# A nanobody against the helices and loop of eIF2B subunit beta

An arginine stands at the heart of this site, on a helix that runs from basic side chains toward acidic ones. The target is translation initiation factor eIF2B subunit beta from Cucujiformia, possibly a single domain of it. All structures and binding effects here came from computational prediction, not laboratory testing.

Target sequence: MPDKDSLLDVNNLVSDIKHKKLDNSLDIALKTEELLEKLISQQQWKSARELMNLIKLRIKFIRENVPTEATATNIMRHILKIIREEYESALKKKGEGQSLHQLVTSHPSDILDYSEAHSSLRSNLLDHLGEYKVEIDSR

Starting nanobody: EVQLVESGGGLVQAGESLRLSCAASGSLFDIFEMGWYRQPPGKQREGVAAISYKGRTQYAESVKGRFAISKANAKNTVYLQMNSLRPEDTAVYYCKVEELEDDYWGQGTQVTVSS

Folding the sequences together gives this model.
């Protein structure tokens, strides 16, 4: 069972935006990157699908509470796109015949939900966030 | 508003074939995956087949070689060809479409395979 998701992290981000503790796009971007880094690095998700759902919930929370906030949600959408690209890349490697057959026998609904690929996805996403943080800081 | 409509279900004999269709109405952008899930009587929903935006397919082991997923991009329609049907394939079949931040599910279509 995944850990209970309290949405406390995104609630704190939204509160900081509403109360002007984060009042420019650079600070919002850095805090959003920090939020995502913690979410991804923790062991509360077991599959790419679970991680995508956690991120989708945070996007929806921001839309409902700060509908004009685009910086945070665009970063989260970007991470969703990267997860799907990693998913597609894993299908290509596994789908070269033999690998896809083995993967489907474990969890037929999701290729990246098997446990062997879990740590690779986490590290790749953290690398992408680190690169993004460097880009934000150099601006 | 996006709606998914499944069709093609029904009652068939073991060994026969059925073709399911799922048509998406409304505006869909950035479709990443379309797929078929099923819920057998008294069991939890399970994945059957999926096709990615680049056309790569996945299948549950229990349906490999018997089922084929395909799509018609111009119509936002996904198909499931089900050959050599078995009684254990009896289930409600659901279409799923995944966009960037939203998932859409159909209402389901019953497939019943008698022995």
């Amino acid at each position: 069972m995944p850990d209970k998701d309290s949405l406390l992290d995104v609630n704190n981000l939204v509160s900081d935006i509403k109360h002007k503790k984060l009042d420019n796009s650079l600070d919002i971007a850095l805090k959003t990157e920090e939020l995502l880094e913690k979410l991804i690095s923790q062991q509360q998700w077991k599959s790419a699908r679970e991680l995508m759902n956690l991120i989708k919930l945070r996007i929806k929370f921001i839309r409902e509470n700060v509908p004009t906030e685009a910086t945070a949600t665009n970063i989260m959408r970007h991470i969703l796109k990267i997860i799907r690209e990693e998913y597609e890349s894993a299908l290509k490697k596994k789908g070269e015949g033999q690998s896809l057959h083995q993967l489907v026998t474990s969890h037929p609904s999701d290729i990246l939900d098997y446990s062997e690929a879990h740590s690779s996805l986490r590290s790749n996403l953290l690398d992408h966030l680190g690169e993004y943080k460097v880009e934000i800081d150099s601006r | 508003e996006v709606q998914l409509v499944e069709s093609g279900g029904g009652l068939v004999q073991a060994g026969e074939s059925l073709r399911l269709s799922c048509a998406a109405s409304g505006s869909l952008f950035d479709i990443f995956e379309m797929g078929w899930y099923r819920q057998p009587p008294g069991k939890q929903r399970e994945g059957v087949a999926a096709i990615s935006y680049k056309g790569r397919t996945q299948y549950a082991e229990s349906v490999k070689g018997r089922f084929a997923i395909s799509k018609a991009n111009a119509k936002n329609t996904v198909y499931l060809q089900m050959n050599s049907l078995r009684p254990e394939d009896t289930a409600v079949y659901y279409c799923k479409v995944e966009e960037l931040e939203d998932d859409y599910w159909g209402q389901g279509t019953q497939v019943t395979v008698s022995s």

Numbering is sequential along each chain rather than by an antibody scheme. Initially, binder Phe32 rested on that arginine, target Arg84. The binder's acidic CDR3 faced the target's basic patch, and CDR2 met target Glu88.

## The helical face

Under the replacements K54G and L100I, interaction with the target was predicted to be disfavoured. Binder Lys54 had packed on target Glu88, and binder Leu100 on target Arg77 and Leu80. The mutant had no reliable pose, so neither the lost side chain nor the altered branching could be singled out.

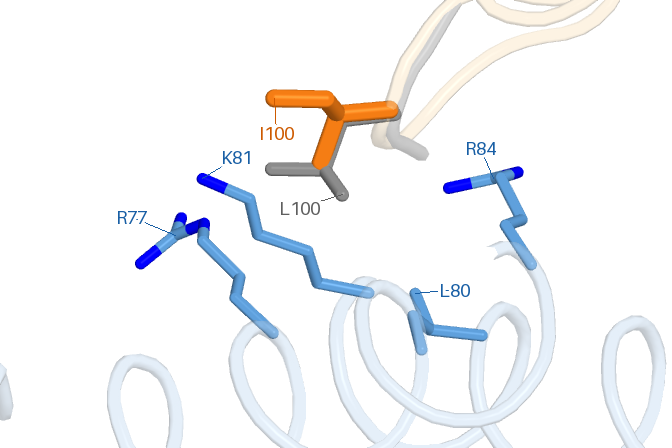
L100I, overlaid on the earlier pose near target Arg77 and Leu80, with the old side chain gray, the new orange and target residues blue. Here and below, any dashes link polar atoms that lie close in one sampled model; the description keeps to bonds found in a majority of the models.

R56E with D103Y, compared with the best design so far, was predicted to reduce affinity. Binder Arg56 had formed a salt bridge with target Glu88, and binder Asp103 with target Lys56. No convincing pose emerged, plausibly because both charge pairs were sacrificed.

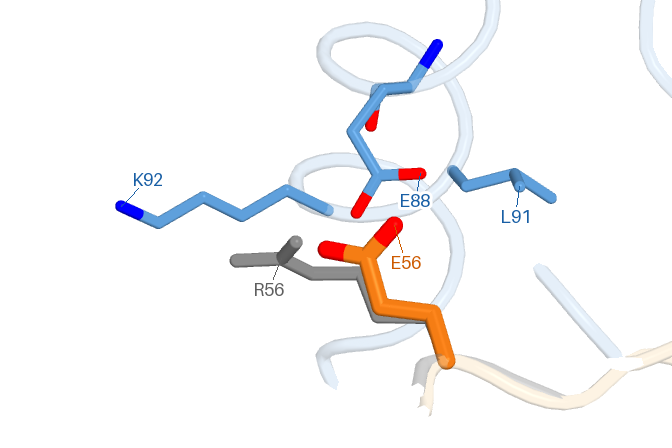
R56E, overlaid on the earlier pose near target Glu88, Leu91 and Lys92.

The binder with F29D and Q58E was predicted to outbind the starting design, and both replacements were kept. Binder position 29 made no steady contact before or after. Binder Gln58 had packed on target Leu91 and Leu100; in a shifted pose, Glu58 accepted a hydrogen bond from target Tyr87 and lay against target Ile111. Binder Asp102 also gained a salt bridge to target Arg63.

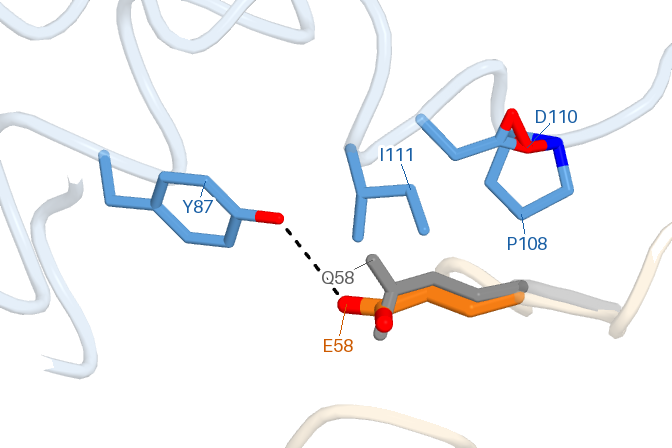
Q58E near target Tyr87 and Ile111, with the old binder overlaid on the new pose.

Under F32V and E101G, predicted binding fell sharply, leaving no dependable pose. Valine offered less surface than binder Phe32 had laid on target Arg84, and glycine could not replace the salt bridges from binder Glu101 to target Arg63 and Arg77.

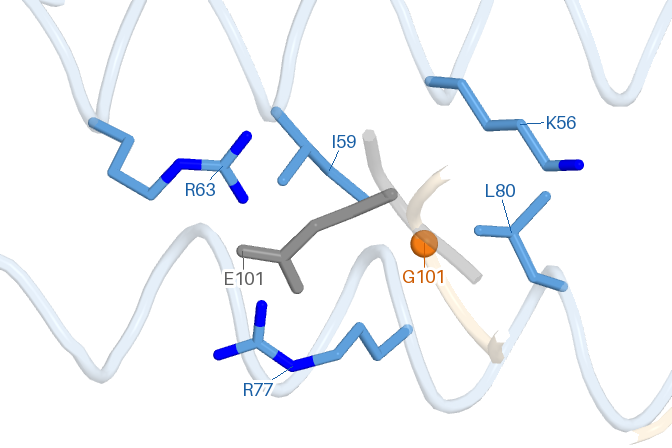
E101G near target Ile59, Arg63 and Arg77.

S52L with E101D was predicted to reduce affinity greatly. Leucine lacked the hydroxyl with which binder Ser52 had hydrogen-bonded to target Glu88, while aspartate kept the charge at binder position 101 but shortened its reach. Without a trustworthy pose, their effects could not be separated.

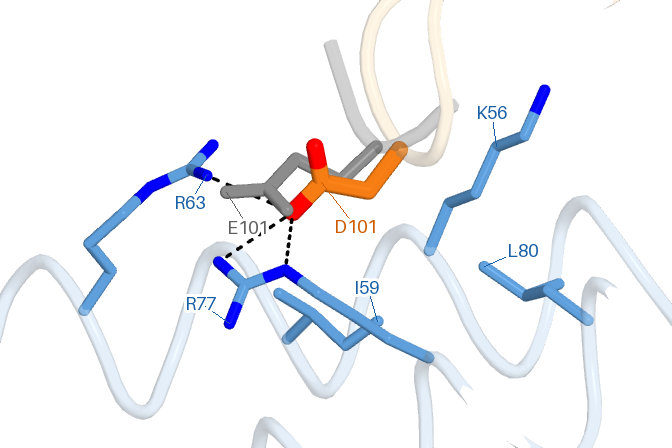
E101D near target Ile59, Arg63 and Arg77.

## Where helix meets loop

The binder with S52Y and Y59K was predicted to outbind the best design so far, and took its place. As the pose shifted, binder Tyr52 traded serine's hydrogen bond for packing on target Tyr87, Glu88, Leu91 and Tyr114, plus a hydrogen bond to the backbone of target Asp113. Its long ring seemed suited to spanning helix and loop. Binder position 59, previously without steady contact, now grazed target Leu112.

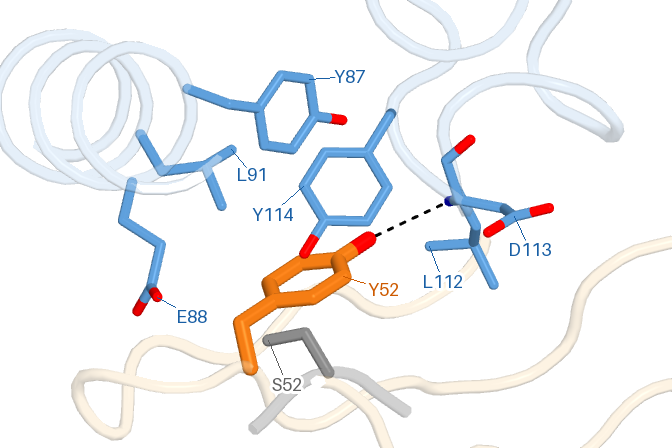
S52Y among target Tyr87, Glu88, Leu91, Asp113 and Tyr114.

Under Y52G and R56H, the predicted interaction was strongly disfavoured. Binder Gly52 only brushed target Glu88, losing the ring's broad contacts. Binder His56 packed on target Leu91 and Lys92 but lacked the arginine's contacts with Glu88. The pose moved, and binder Tyr37 lost its hydrogen bond to target Asp113.

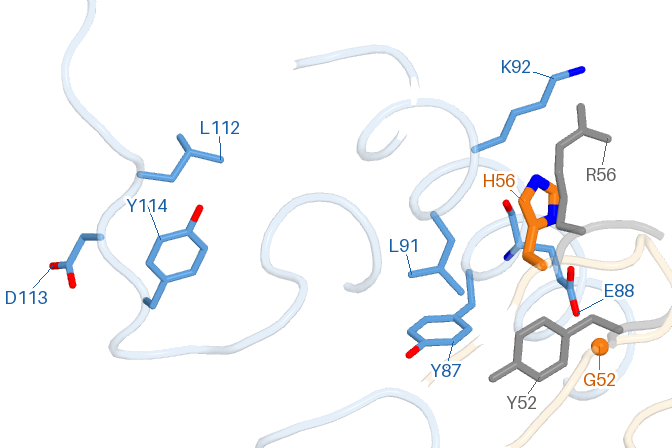
R56H and Y52G near target Glu88, Leu91, Lys92 and Tyr114.

E99D with E101D was predicted to enhance affinity, and both were carried forward. Binder position 99 exchanged a backbone hydrogen bond to target Arg84 for a glancing touch. Binder Asp101 retained the salt bridges to target Arg63 and Arg77 and packed on target Ile59. Binder Tyr52 lost some packing, but framework Glu46 and Gly47 gained hydrogen bonds to target residues 109 to 111. Aspartate at 101 was thus acceptable here, which cast suspicion on S52L in the earlier pairing, although the background had changed.

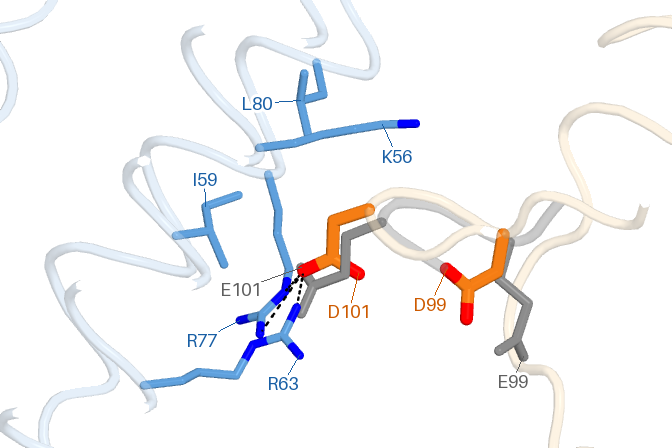
E101D and E99D, with target Lys56, Ile59, Arg63 and Arg77.

The binder with Y52L and Y53D was predicted to underperform the best design so far by a wide margin, with no reliable pose. Leucine could not reproduce the hydrogen bond from binder Tyr52 to the target Asp113 backbone. Binder Tyr53 had packed on target Arg84 and hydrogen-bonded to target Glu85, which might repel an aspartate.

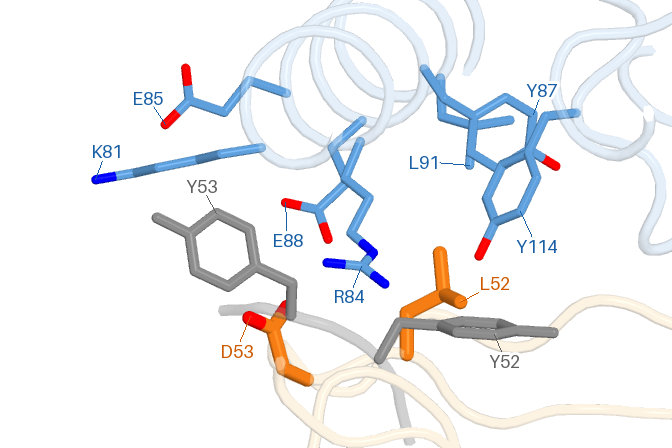
Y52L and Y53D near target Arg84, Glu85, Glu88 and Tyr114.

## Around the central arginine

Under F32E and D103Q, predicted binding was much poorer, and no pose was convincing. Binder Phe32 had rested on target Lys81 and Arg84; glutamate complemented their charge but lacked a flat packing surface. Glutamine removed the charge pairing binder Asp103 with target Lys56.

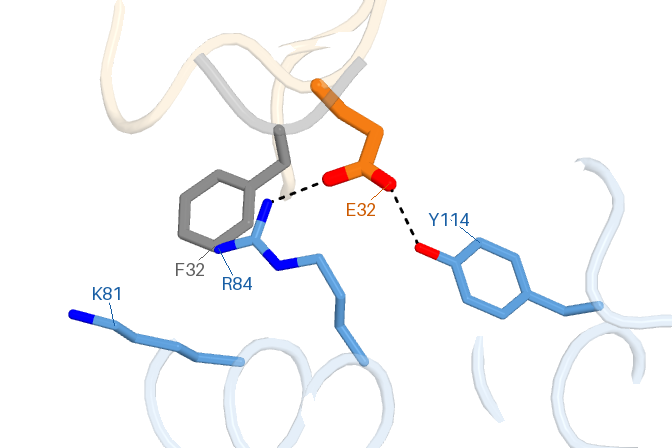
F32E beside target Lys81 and Arg84.

R56G with E98P was predicted to weaken binding severely, leaving the pose uncertain. Binder Arg56 had paired with target Glu88, and binder Glu98 with target Arg49, Lys56 and Arg84. Neither new residue could form salt bridges, and proline may also have distorted CDR3.

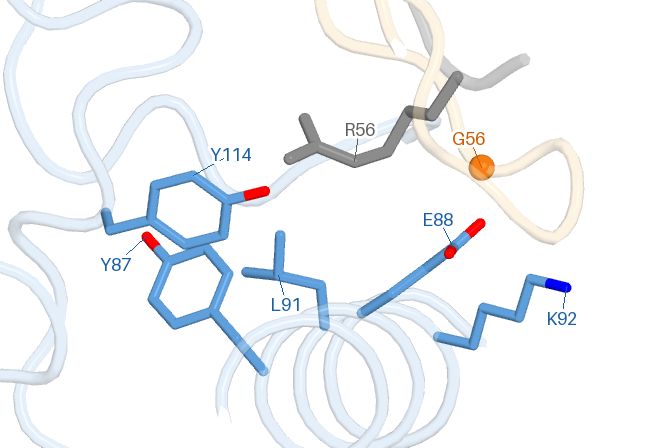
R56G near target Glu88, Leu91 and Lys92.

The binder with R56K and L100P was predicted to fall far short of the best design so far. Binder Lys56 still packed on target Glu88 but lost the salt bridge despite its charge. Binder Pro100 kept a backbone hydrogen bond to target Arg84 but lost leucine's packing on target Arg77, Leu80 and Lys81. The pose shifted, breaking framework contacts with the target loop.

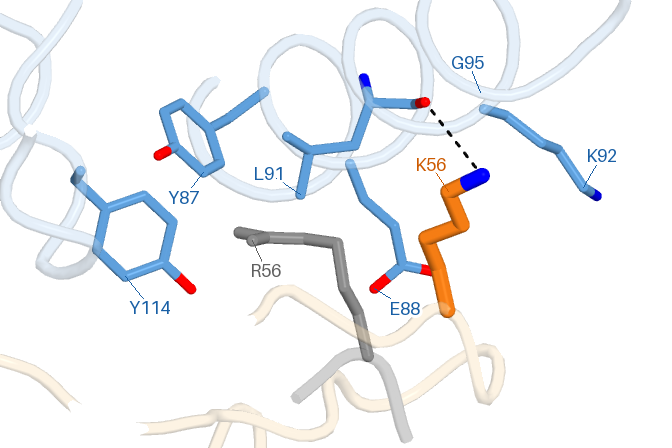
R56K near target Glu88, Leu91 and Lys92.

Under E33D and E98R, interaction was predicted to be heavily disfavoured, without a dependable pose. Aspartate shortened the binder side chain that had paired with target Arg49. Arginine at binder position 98 probably faced repulsion from the three basic target residues that had held the glutamate.

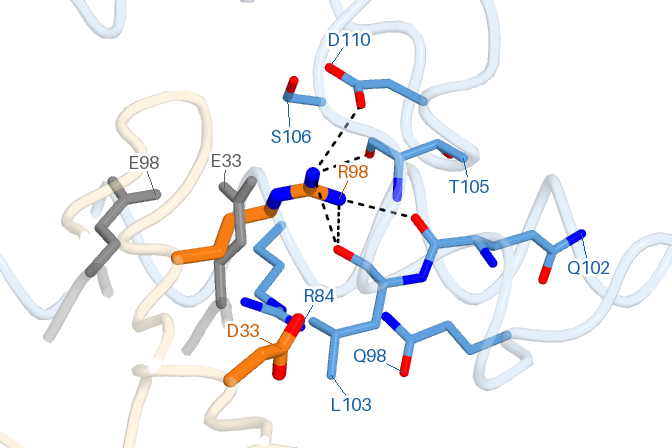
E98R and E33D, with target Arg84, Gln98, Gln102 and Asp110.

Y53R with K59G was predicted to lower affinity substantially. Binder Arg53 merely grazed target Glu88, whereas tyrosine had engaged target Arg84 and Glu85. Binder position 59 swapped one faint contact for another, from target Ile111 to Val104. In the altered pose, binder Glu46 let go of target Ser109.

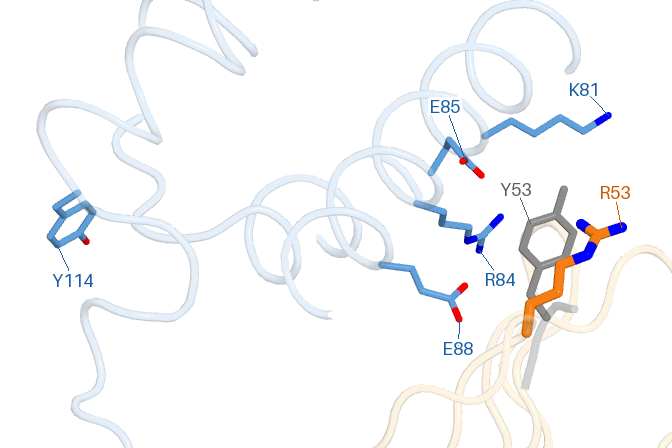
Y53R near target Arg84, Glu85 and Glu88.

## The loop backbone and neighbouring helix

The binder with E58Y and D99W was predicted to underperform badly, and its placement was unreliable. Binder Glu58 had hydrogen-bonded to the backbone of target Leu112 and Asp113, a fit that tyrosine probably could not copy. Tryptophan added bulk where binder Asp99 had scarcely reached target Arg84.

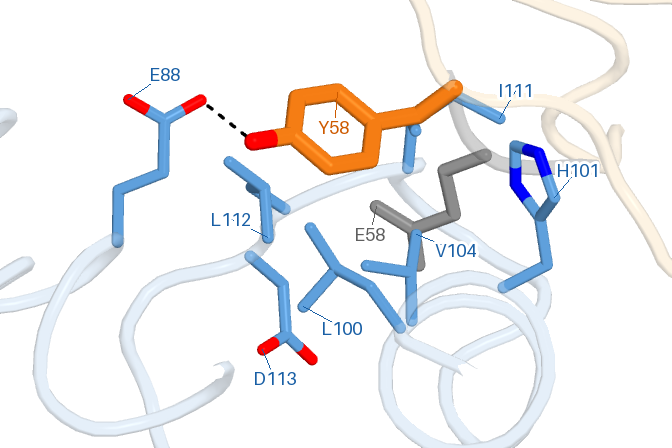
E58Y near target Ile111, Leu112 and Asp113.

Under E58D and L100P, predicted binding again dropped steeply, with no convincing pose. Aspartate at binder position 58 may have been too short to reach the target loop backbone, while proline removed the binder leucine that had packed on target Arg77, Leu80 and Lys81.

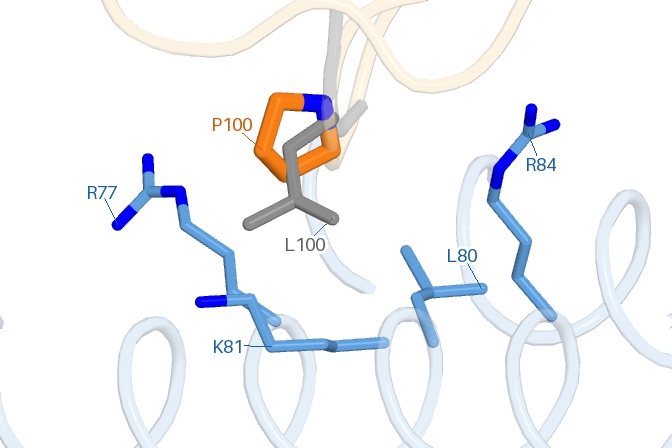
L100P near target Arg77, Leu80, Lys81 and Arg84.

F32Y with D99W was predicted to reduce affinity greatly, again without a reliable pose. Tyrosine added only a hydroxyl to the binder ring lying on target Lys81 and Arg84, so the bulky tryptophan near Arg84 was a suspect, but the contacts did not settle the cause.

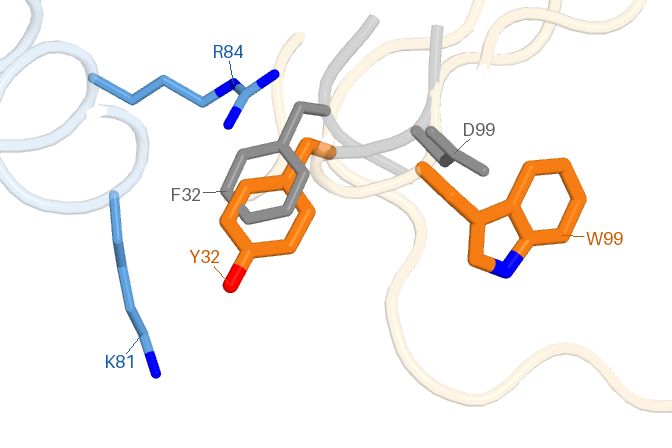
F32Y and D99W beside target Lys81 and Arg84.

## The whole interface

The best design overall carried F29D, S52Y, Q58E, Y59K, E99D and E101D. It was predicted to bind far better than the start, with a confidently modelled interface.

Final nanobody: EVQLVESGGGLVQAGESLRLSCAASGSLDDIFEMGWYRQPPGKQREGVAAIYYKGRTEKAESVKGRFAISKANAKNTVYLQMNSLRPEDTAVYYCKVEDLDDDYWGQGTQVTVSS

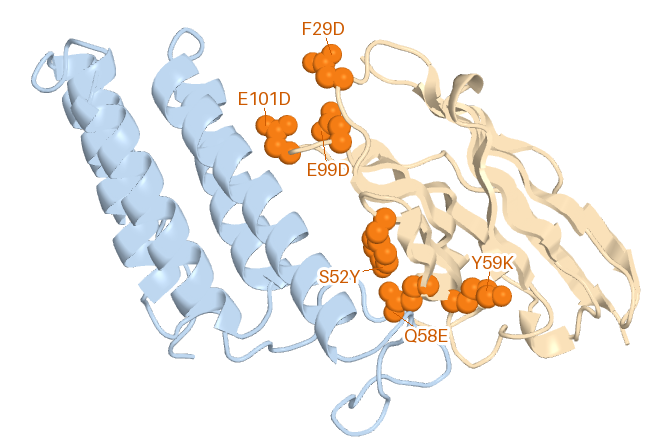
The final complex, with the target pale blue, the binder pale orange and side chains differing from the start as orange spheres.

Because replacements came in pairs, individual preferences remained inferences. Against the target's basic patch of Arg49, Lys56, Arg63, Arg77 and Arg84, the predictions favoured acids at binder positions 33, 98 and 101 to 103. They favoured binder Phe32 and Leu100 for packing along the central helix, with binder Tyr53 at target Glu85 and binder Arg56 at target Glu88. The target loop was best met by binder Tyr52 and Glu58, hydrogen-bonding to its backbone, supported by framework residues 46, 47 and 60 to 62.

The predictions argued against removing or reversing the paired charges, replacing either CDR2 tyrosine at 52 or 53, putting proline at 98 or 100, and putting tryptophan at 99. Even conservative replacements appeared in much poorer mutants, suggesting that this site rewards reach and shape as well as charge.